Student: The target is a cation transporter from Anaerovibrio, possibly just one domain of it, and the binder is an antibody Fv.

Target sequence: MKKNIKLDGLDCAVCAGKMEDGISKLEGVKSCKISYMSQRMIIDVEDGSYDTVMKSAKKIIHDLEPDVIING

Starting design: VH: QVQLVESGGGVVQPGRSLRLSCAASGFTFSRYNMHWVRQAPGKGLEWVAVILSSGGSTSYIESVKGRFTISRDNSKNTLYLQMNSLRVEDTAVYYCALNDIGSSGSLSNWGQGTLVTVSS VL: DVVMTQSPLSLAVTLGQPASISCRSTQSLLLDEGESALNWFQQRPGQSPRRLIYKGSKLASGVPDRFSGSESGTDFTLKISRVEAEDVGLYYCMQTFENTPTFGQGTKVEIK

The predicted pose of the binder on its target:
């Protein structure tokens, strides 16, 4: 299942790359792309894993950029 | 009034270097992402690089990685493009462009451009 | 990289008549409902580019409302409702959805 998630306030190309790398390695993630240009995360997750994956993904994002608002 | 004025273009031999400058005025320079876009004579537009307002986060098209460096001096309201190991294919008019806030990467204002010619 | 394909590459129009330029993306540029990371620029002869449209359909400041942008899926259209002599030049679409922005090839508009 593929989701388009707004990352409001994402303004760091290096951070976006690190987020993408970390999230792509999470169990249950088929693919993850993060664009600082459009402030979007496109994440494809195995069915039934979304809640667990998003919990971990939000932690990774906020560890790198505490002020990013993950929309919701 | 937003103004962007590029300078530093010229004619150079392959393998040489040039440094482009873009003097900015009429807006709070330090708040905005800034881009370089180029246009080879008689050709279309090609995005080259961006530097984010957050102070050093950069990205480039693949063909210039390792050769070009985008930088900014917020105290001088100036954007730079250091171009090393120039090739004939880098011949173009180089524009600096303002990435306005809230546009999702759009380019609201462009300079007049500076011509770089790389030839033997 | 996202490839942007413009058509036509050249367009001869009659003054006062409508004109339409198409741009197709190899992937979705969708930001929100009704908004995409798709931009249109005009480059008049001998001038630097000027923004016309951003976010697929939003008119940039100072641009006449005879210009409009629309989209359907990955197909994007720039329309000029009544072409004027000053509309001669090159028109480019540009995607800014991905971290490497890319332009279409350009469309030359001229008066016949």
């Amino acid at each position: 299942m593929k989701k388009n998630i707004k990352l409001d306030g994402l303004d760091c190309a290096v951070c976006a790359g690190k987020m993408e790398d970390g999230i792509s390695k999470l169990e249950g993630v088929k693919s993850c792309k993060i664009s600082y240009m459009s402030q979007r995360m496109i994440i494809d997750v195995e069915d039934g894993s979304y809640d667990t994956v998003m919990k971990s993904a939000k932690k990774i994002i906020h560890d790198l950029e505490p002020d990013v608002i993950i929309n919701g | 009034q937003v103004q962007l004025v590029e300078s530093g273009g010229g004619v150079v031999q392959p393998g040489r270097s040039l440094r482009l400058s873009c003097a900015a005025s009429g807006f709070t320079f330090s708040r905005y992402n800034m881009h370089w876009v180029r246009q080879a004579p008689g050709k279309g537009l090609e995005w080259v690089a961006v530097i984010l307002s957050s102070g050093g986060s950069t990205s480039y098209i693949e063909s210039v990685k390792g050769r070009f460096t985008i930088s900014r001096d917020n105290s001088k309201n100036t954007l730079y493009l250091q171009m090393n190991s120039l090739r004939v294919e880098d011949t173009a008019v180089y524009y600096c462009a303002l990435n306005d806030i809230g546009s999702s990467g759009s380019l609201s204002n462009w300079g007049q451009g500076t011509l770089v010619t790389v030839s033997s | 990289d996202v490839v942007m394909t413009q058509s036509p590459l050249s367009l001869a129009v009659t003054l006062g008549q409508p004109a339409s330029i198409s741009c197709r993306s190899t992937q979705s540029l969708l930001l929100d409902e009704g908004e995409s990371a798709l931009n249109w620029f005009q480059q008049r002869p001998g001038q630097s580019p000027r923004r016309l449209i951003y976010k697929g359909s939003k008119l940039a400041s100072g641009v006449p409302d005879r210009f409009s942008g629309s989209e359907s899926g990955t197909d994007f259209t720039l329309k000029i409702s009544r072409v004027e002599a000053e509309d001669v030049g090159l028109y480019y679409c540009m995607q800014t959805f991905e971290n490497t922005p890319t332009f279409g090839q350009g469309t030359k508009v001229e008066i016949k």

Where does the antibody sit?

Tutor: It covers the target's Asp11–Cys12 loop, the adjoining helix, and the Tyr36–Ser38 loop with neighboring strands. Antibody residues are marked HC or LC, for heavy or light chain, and numbered sequentially; unmarked residues are the target's. Every structure and binding effect here is computed, not measured.

Student: HC Ser57 lies against Cys12 and Ala13 and hydrogen-bonds to the backbone of Ala13 and Val14, while HC Thr58 grazes Ala13. Does HC Ser57 to Ile with HC Thr58 to Asn improve recognition?

Tutor: No, predicted recognition worsens, and no reliable pose emerges. Losing the serine hydroxyl may matter, but the two edits can't be separated.

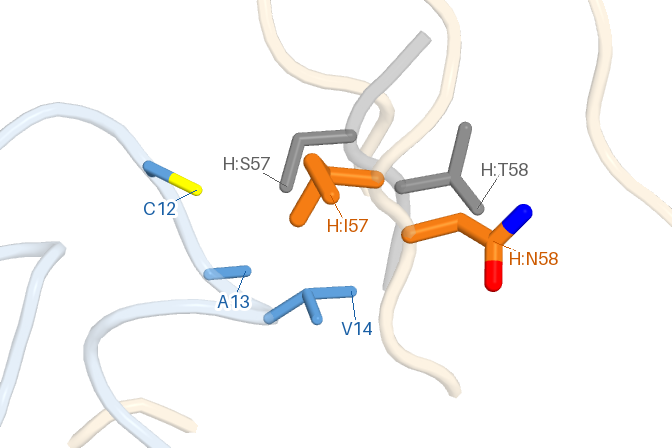
HC Ser57 to Ile and HC Thr58 to Asn near Cys12, Ala13 and Val14, with old side chains gray, new ones orange and target residues blue. Only one of the repeated predictions is pictured each time, with dashes for its possible hydrogen bonds; a bond that most other predictions lack is treated as absent in the text.

Student: HC Asn33 brushes Asp11, and HC Leu52 nestles against Asp11, Cys12, Ala13 and Tyr36. Would HC Asn33 to Tyr with HC Leu52 to Val be preferred over the current lead?

Tutor: No, the lead is predicted to bind far better. The mutant's placement is uncertain. Valine may be too short for that patch, though the tyrosine could also be responsible.

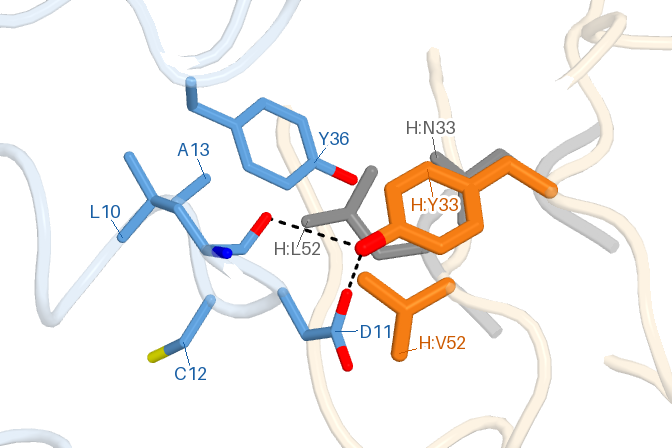
HC Asn33 to Tyr and HC Leu52 to Val beside Asp11, Cys12, Ala13 and Tyr36.

Student: LC Asn99 rests on Ser35 and Tyr36, hydrogen-bonding to Ser35 and the backbone of Ile34, Tyr36 and Met37. Should I expect LC Asn99 to Leu to boost binding?

Tutor: No, expect a steep decline, with no dependable pose. Leucine is similar in size but lacks the amide, so those polar groups probably lose their partner.

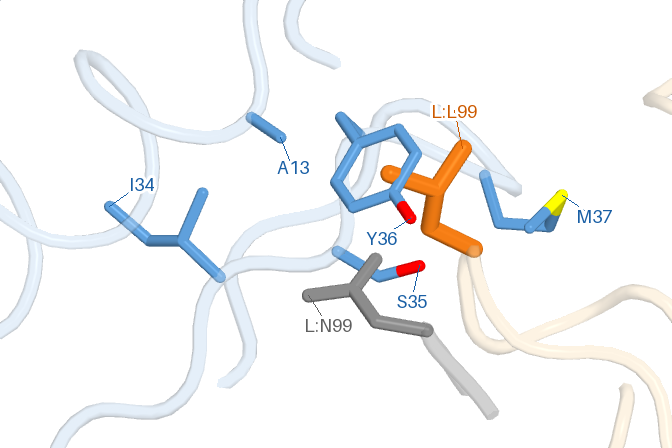
LC Asn99 to Leu, overlaid on the earlier pose, with Ile34, Ser35, Tyr36 and Met37.

Student: HC Ser53 skims Asp11, and HC Ser59 skims Tyr36. Does HC Ser53 to Lys with HC Ser59 to Phe improve recognition?

Tutor: No, modelled recognition worsens, and the pose is unresolved. Either larger side chain might crowd the interface.

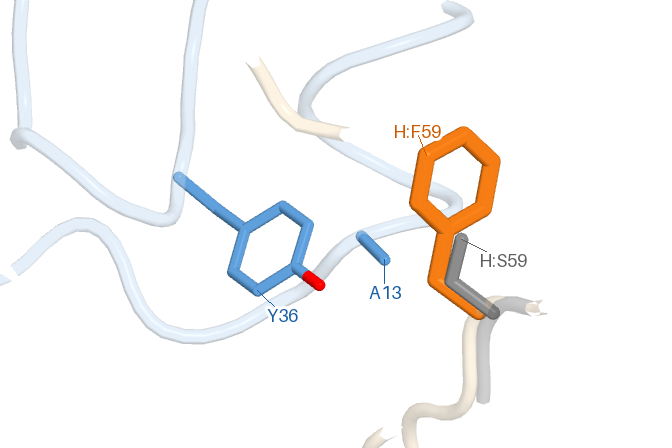
HC Ser59 to Phe near Ala13 and Tyr36.

Student: The backbone of LC Leu30 hydrogen-bonds to Asn4, and that of LC Leu31 to Arg40, which its side chain also touches. Would LC Leu30 to Pro with LC Leu31 to Ile be preferred?

Tutor: No, the current lead is predicted to bind better. There is no trustworthy pose, but proline and isoleucine both restrict the backbone and could distort this loop.

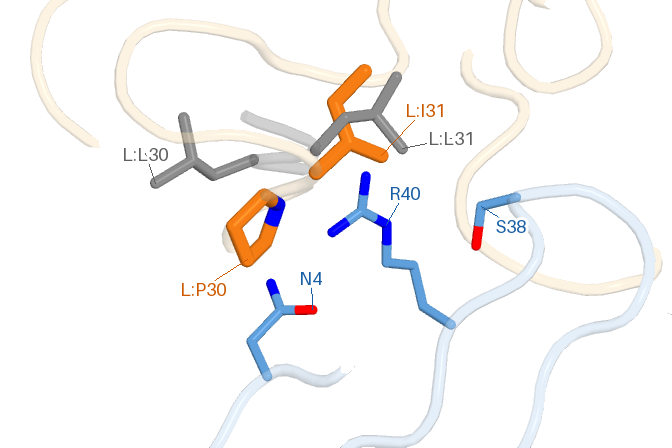
LC Leu30 to Pro and LC Leu31 to Ile near Asn4, Ser38 and Arg40.

Student: Should I expect a boost from HC Asn33 to Phe, given that the asparagine only brushes Asp11?

Tutor: Yes, a boost is predicted, and this becomes the current lead. The ring packs against Asp11 and Tyr36, plausibly filling underused space. The HC Ser53 backbone gains a hydrogen bond to Asp11, HC Val50 shifts from Tyr36 to Met37, and LC Phe97 loses contact with Arg40.

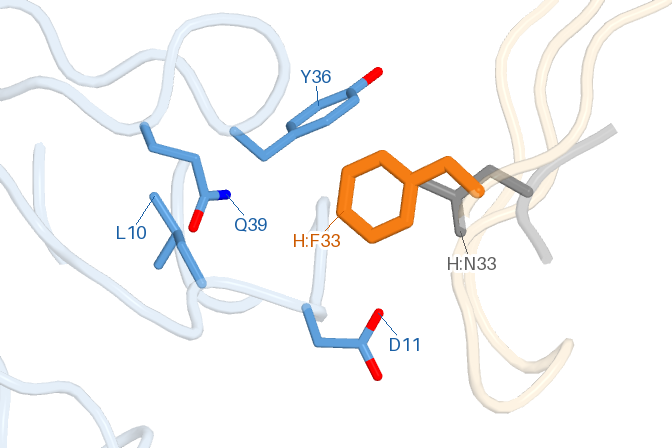
HC Asn33 to Phe with Leu10, Asp11, Tyr36 and Gln39.

Student: HC Leu52 now contacts Asp11, Cys12 and Tyr36. Does HC Leu52 to Lys improve recognition?

Tutor: No, predicted recognition is far worse, with no settled pose. Despite the nearby aspartate, this spot seems to need nonpolar packing, and burying a charge is costly.

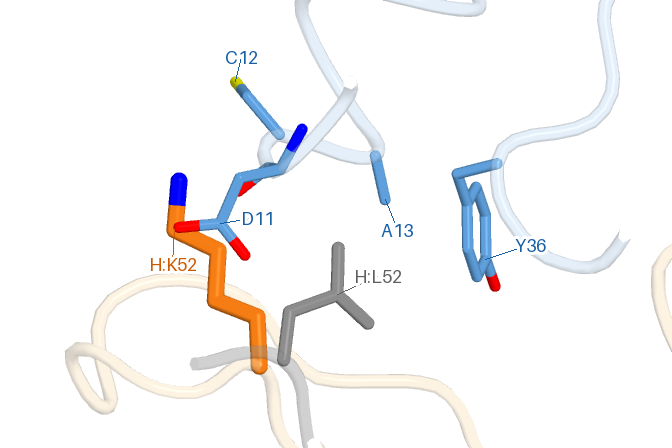
HC Leu52 to Lys, overlaid on the earlier pose, with Asp11, Cys12, Ala13 and Tyr36.

Student: HC Phe33 sits against Asp11 and Tyr36, and LC Asn99 bonds to Ser35, Tyr36 and Met37. Would HC Phe33 to His with LC Asn99 to Trp be preferred?

Tutor: No, the lead is predicted to bind far better, and the mutant can't be placed reliably. Tryptophan may overfill the asparagine's niche, or the more polar histidine may pack poorly.

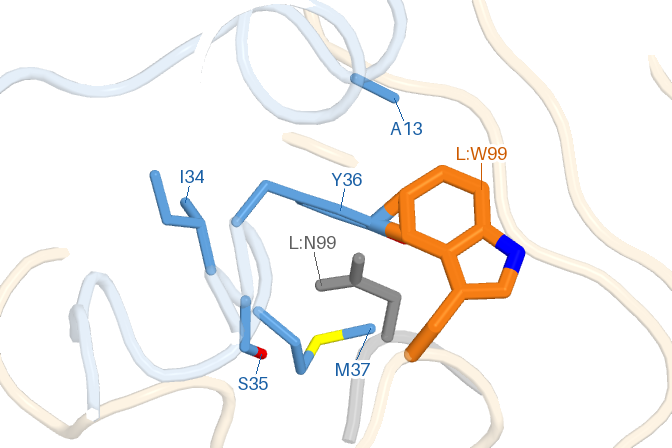
LC Asn99 to Trp beside Ile34, Ser35, Tyr36 and Met37.

Student: Should I expect a boost from HC Phe33 to Ile with LC Leu31 to Ile? The ring contacts Asp11 and Tyr36; the leucine touches Arg40, and its backbone bonds to Asn4 and Arg40.

Tutor: No, expect a decline. HC Ile33 only grazes Tyr36, and LC Ile31 keeps just the Asn4 bond. The LC Asp32 salt bridge to Arg40 disappears, as do the LC Phe97 backbone bonds to Ser35 and Ser38. Either edit could be loosening the fit.

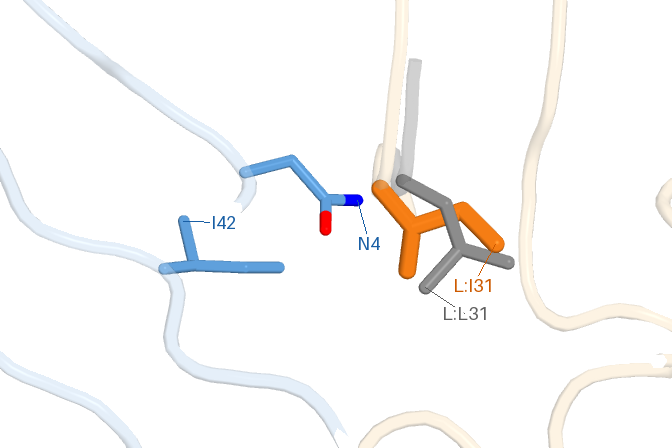
LC Leu31 to Ile near Asn4 and Ile42, with the old binder overlaid on the new pose.

Student: HC Ser104 lightly touches Met37 and Ser38. Does HC Ser104 to Lys improve recognition?

Tutor: No, predicted recognition is essentially unaffected, so the lead stays. Lysine reaches Gln39 while HC Phe33 loses Asp11, perhaps an even trade.

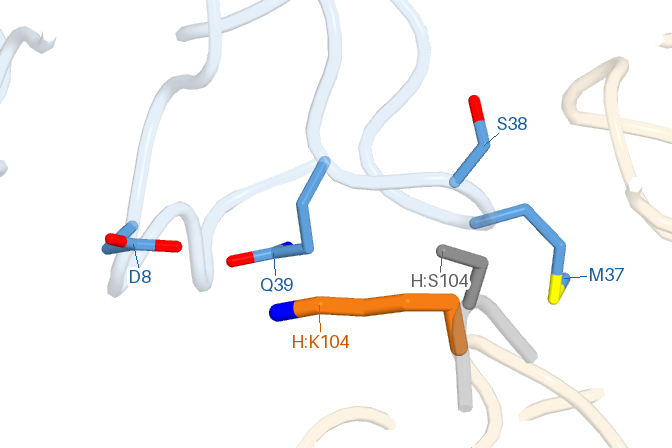
HC Ser104 to Lys with Asp8, Met37, Ser38 and Gln39.

Student: LC Phe97 leans on Ile42 and bonds through its backbone to Ser35 and Ser38, while LC Asn99 holds Ser35, Tyr36 and Met37. Would LC Phe97 to Glu with LC Asn99 to Gln be preferred?

Tutor: No, the lead is predicted to bind better. Glutamate forms a salt bridge with Lys33 but gives up Ile42 and Ser38, and glutamine retains only Tyr36. HC Gly105 gains a backbone bond to Met37, but HC Phe33, HC Val50 and HC Ser57 each lose a contact. The gains apparently can't repay the losses.

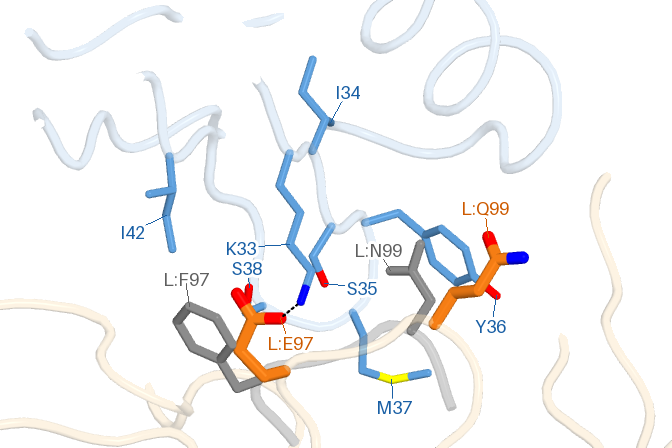
LC Phe97 to Glu and LC Asn99 to Gln with Lys33, Ser35, Tyr36, Met37, Ser38 and Ile42.

Student: HC Leu52 spans Asp11, Cys12 and Tyr36, and LC Glu98 skims Lys33, Ser35 and Met37. Should I expect a boost from HC Leu52 to Val with LC Glu98 to Asp?

Tutor: No, expect a decline. Valine reaches only Tyr36, the HC Ser53 backbone bond to Asp11 goes, and the aspartate remains peripheral. I suspect valine's shorter reach, though it isn't tested alone.

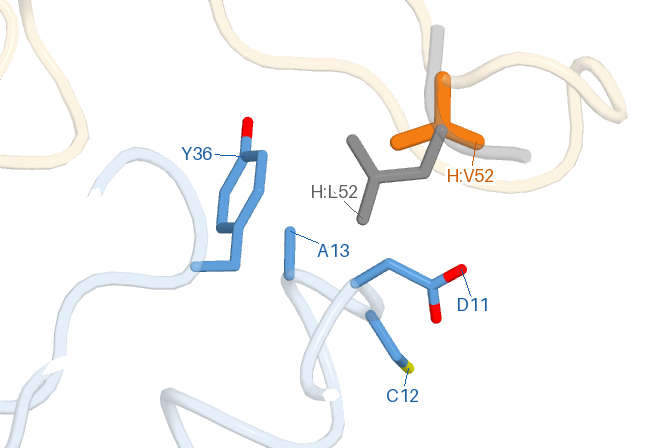
HC Leu52 to Val with Asp11, Cys12, Ala13 and Tyr36.

Student: Does LC Asn99 to Val, replacing the amide that bonds to Ser35, Tyr36 and Met37, improve recognition?

Tutor: No, modelled recognition falls sharply, with no credible pose. As with leucine, the likely problem is a side chain that cannot hydrogen-bond.

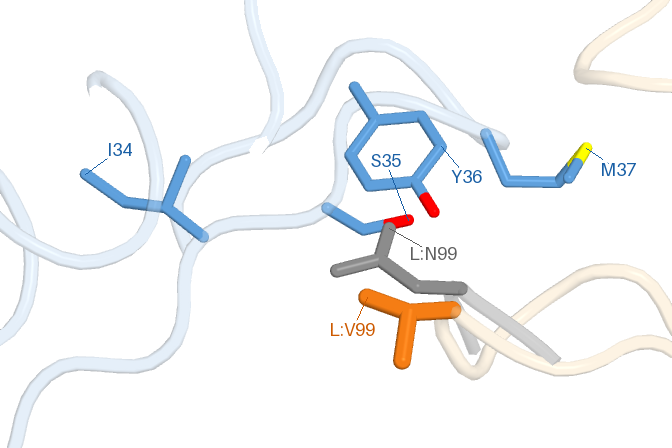
LC Asn99 to Val, overlaid on the earlier pose, with Ile34, Ser35, Tyr36 and Met37.

Student: Would HC Phe33 to Leu, swapping the ring that lies against Asp11 and Tyr36, be preferred?

Tutor: No, the lead is predicted to bind better. Leucine hardly reaches either residue. HC Ser53 adds a hydrogen bond to Asp11, but HC Val50 loses Met37 and LC Leu31 loses its Arg40 bond. The ring's size and flatness seem to matter beyond hydrophobicity.

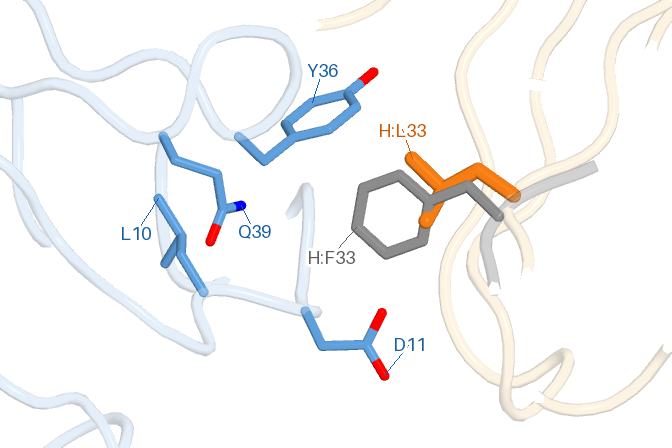
HC Phe33 to Leu with Leu10, Asp11, Tyr36 and Gln39.

Student: Should I expect a boost from HC Leu52 to Arg, where leucine contacts Asp11, Cys12 and Tyr36?

Tutor: No, expect a large decline, and the pose is indeterminate. Like lysine, arginine is probably too long and too charged for this spot.

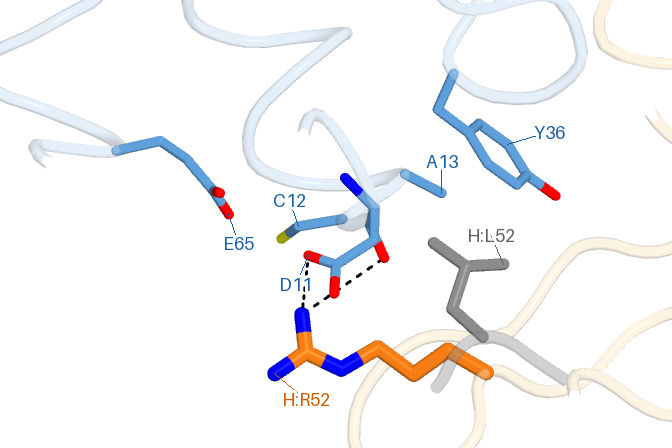
HC Leu52 to Arg with Asp11, Cys12, Tyr36 and Glu65.

Student: HC Gly55 has no consistent target contact, and LC Thr96 brushes Met37 and Ser38. Does HC Gly55 to Arg with LC Thr96 to Ser improve recognition?

Tutor: Yes, predicted recognition improves greatly, making this the current lead. Arginine forms a salt bridge with Glu65, while serine keeps the threonine's light contacts. HC Ser53 adds a hydrogen bond to Asp11 and HC Gly105 a backbone bond to Met37, though HC Val50 loses Met37. The salt bridge is a plausible cause, but neither edit is tested alone.

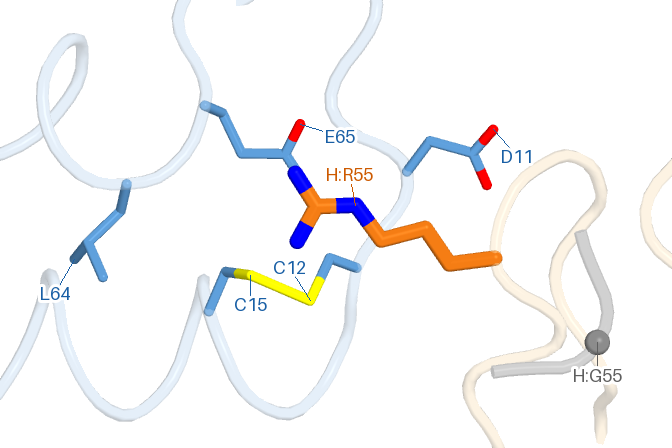
HC Gly55 to Arg near Asp11, Cys12, Leu64 and Glu65, with the old binder overlaid on the new pose.

Student: HC Ser104 still only grazes Met37 and Ser38. Would HC Ser104 to Asn be preferred?

Tutor: Yes, it is predicted to bind better and takes the lead. Asparagine rests against Ser38 and hydrogen-bonds to its backbone, and HC Ser54 gains contact with Asp11. The amide seems to bridge a gap that serine falls short of and lysine passes by.

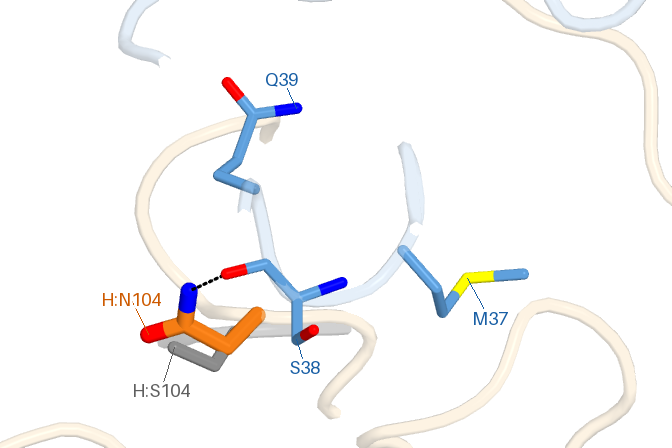
HC Ser104 to Asn with Met37, Ser38 and Gln39.

Student: Which design is best overall?

Tutor: That one, carrying HC Asn33 to Phe, HC Gly55 to Arg, HC Ser104 to Asn and LC Thr96 to Ser. It is predicted to bind far better than the start, with a confidently modelled interface.

Final design: VH: QVQLVESGGGVVQPGRSLRLSCAASGFTFSRYFMHWVRQAPGKGLEWVAVILSSRGSTSYIESVKGRFTISRDNSKNTLYLQMNSLRVEDTAVYYCALNDIGSNGSLSNWGQGTLVTVSS VL: DVVMTQSPLSLAVTLGQPASISCRSTQSLLLDEGESALNWFQQRPGQSPRRLIYKGSKLASGVPDRFSGSESGTDFTLKISRVEAEDVGLYYCMQSFENTPTFGQGTKVEIK

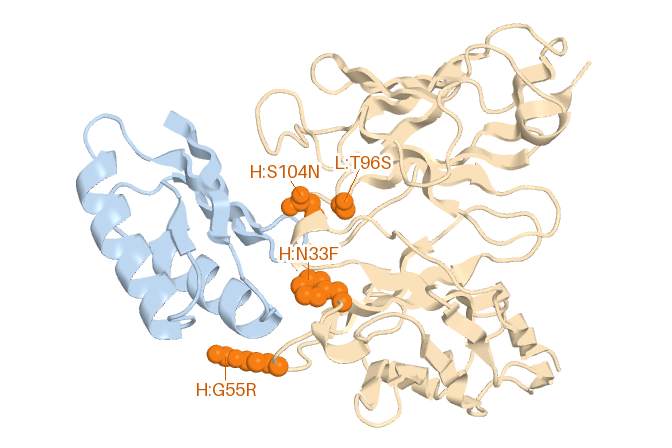
The final complex, with the target pale blue, the binder pale orange and side chains that differ from the start as orange spheres.

Student: So what does this target want from a binder?

Tutor: The predictions favor close nonpolar packing around Asp11, Cys12 and Tyr36, from HC Phe33 and HC Leu52. Beside them, small hydroxyl side chains serve Asp11 (HC Ser53 and HC Ser54) and the Ala13 backbone (HC Ser57). The stretch from Ile34 to Ser38 suits short amides, at LC Asn99 and HC Asn104, with LC Phe97 adding backbone bonds and covering Ile42. At the edges, the best model pairs HC Arg55 with Glu65 and LC Asp32 with Arg40.

They disfavor positive charge in place of HC Leu52, a smaller aliphatic residue in place of HC Phe33, and above all a nonpolar replacement for LC Asn99. Paired edits also suggest caution about shortening HC Leu52, enlarging the serines around it, or stiffening the loop at LC Leu30 and LC Leu31.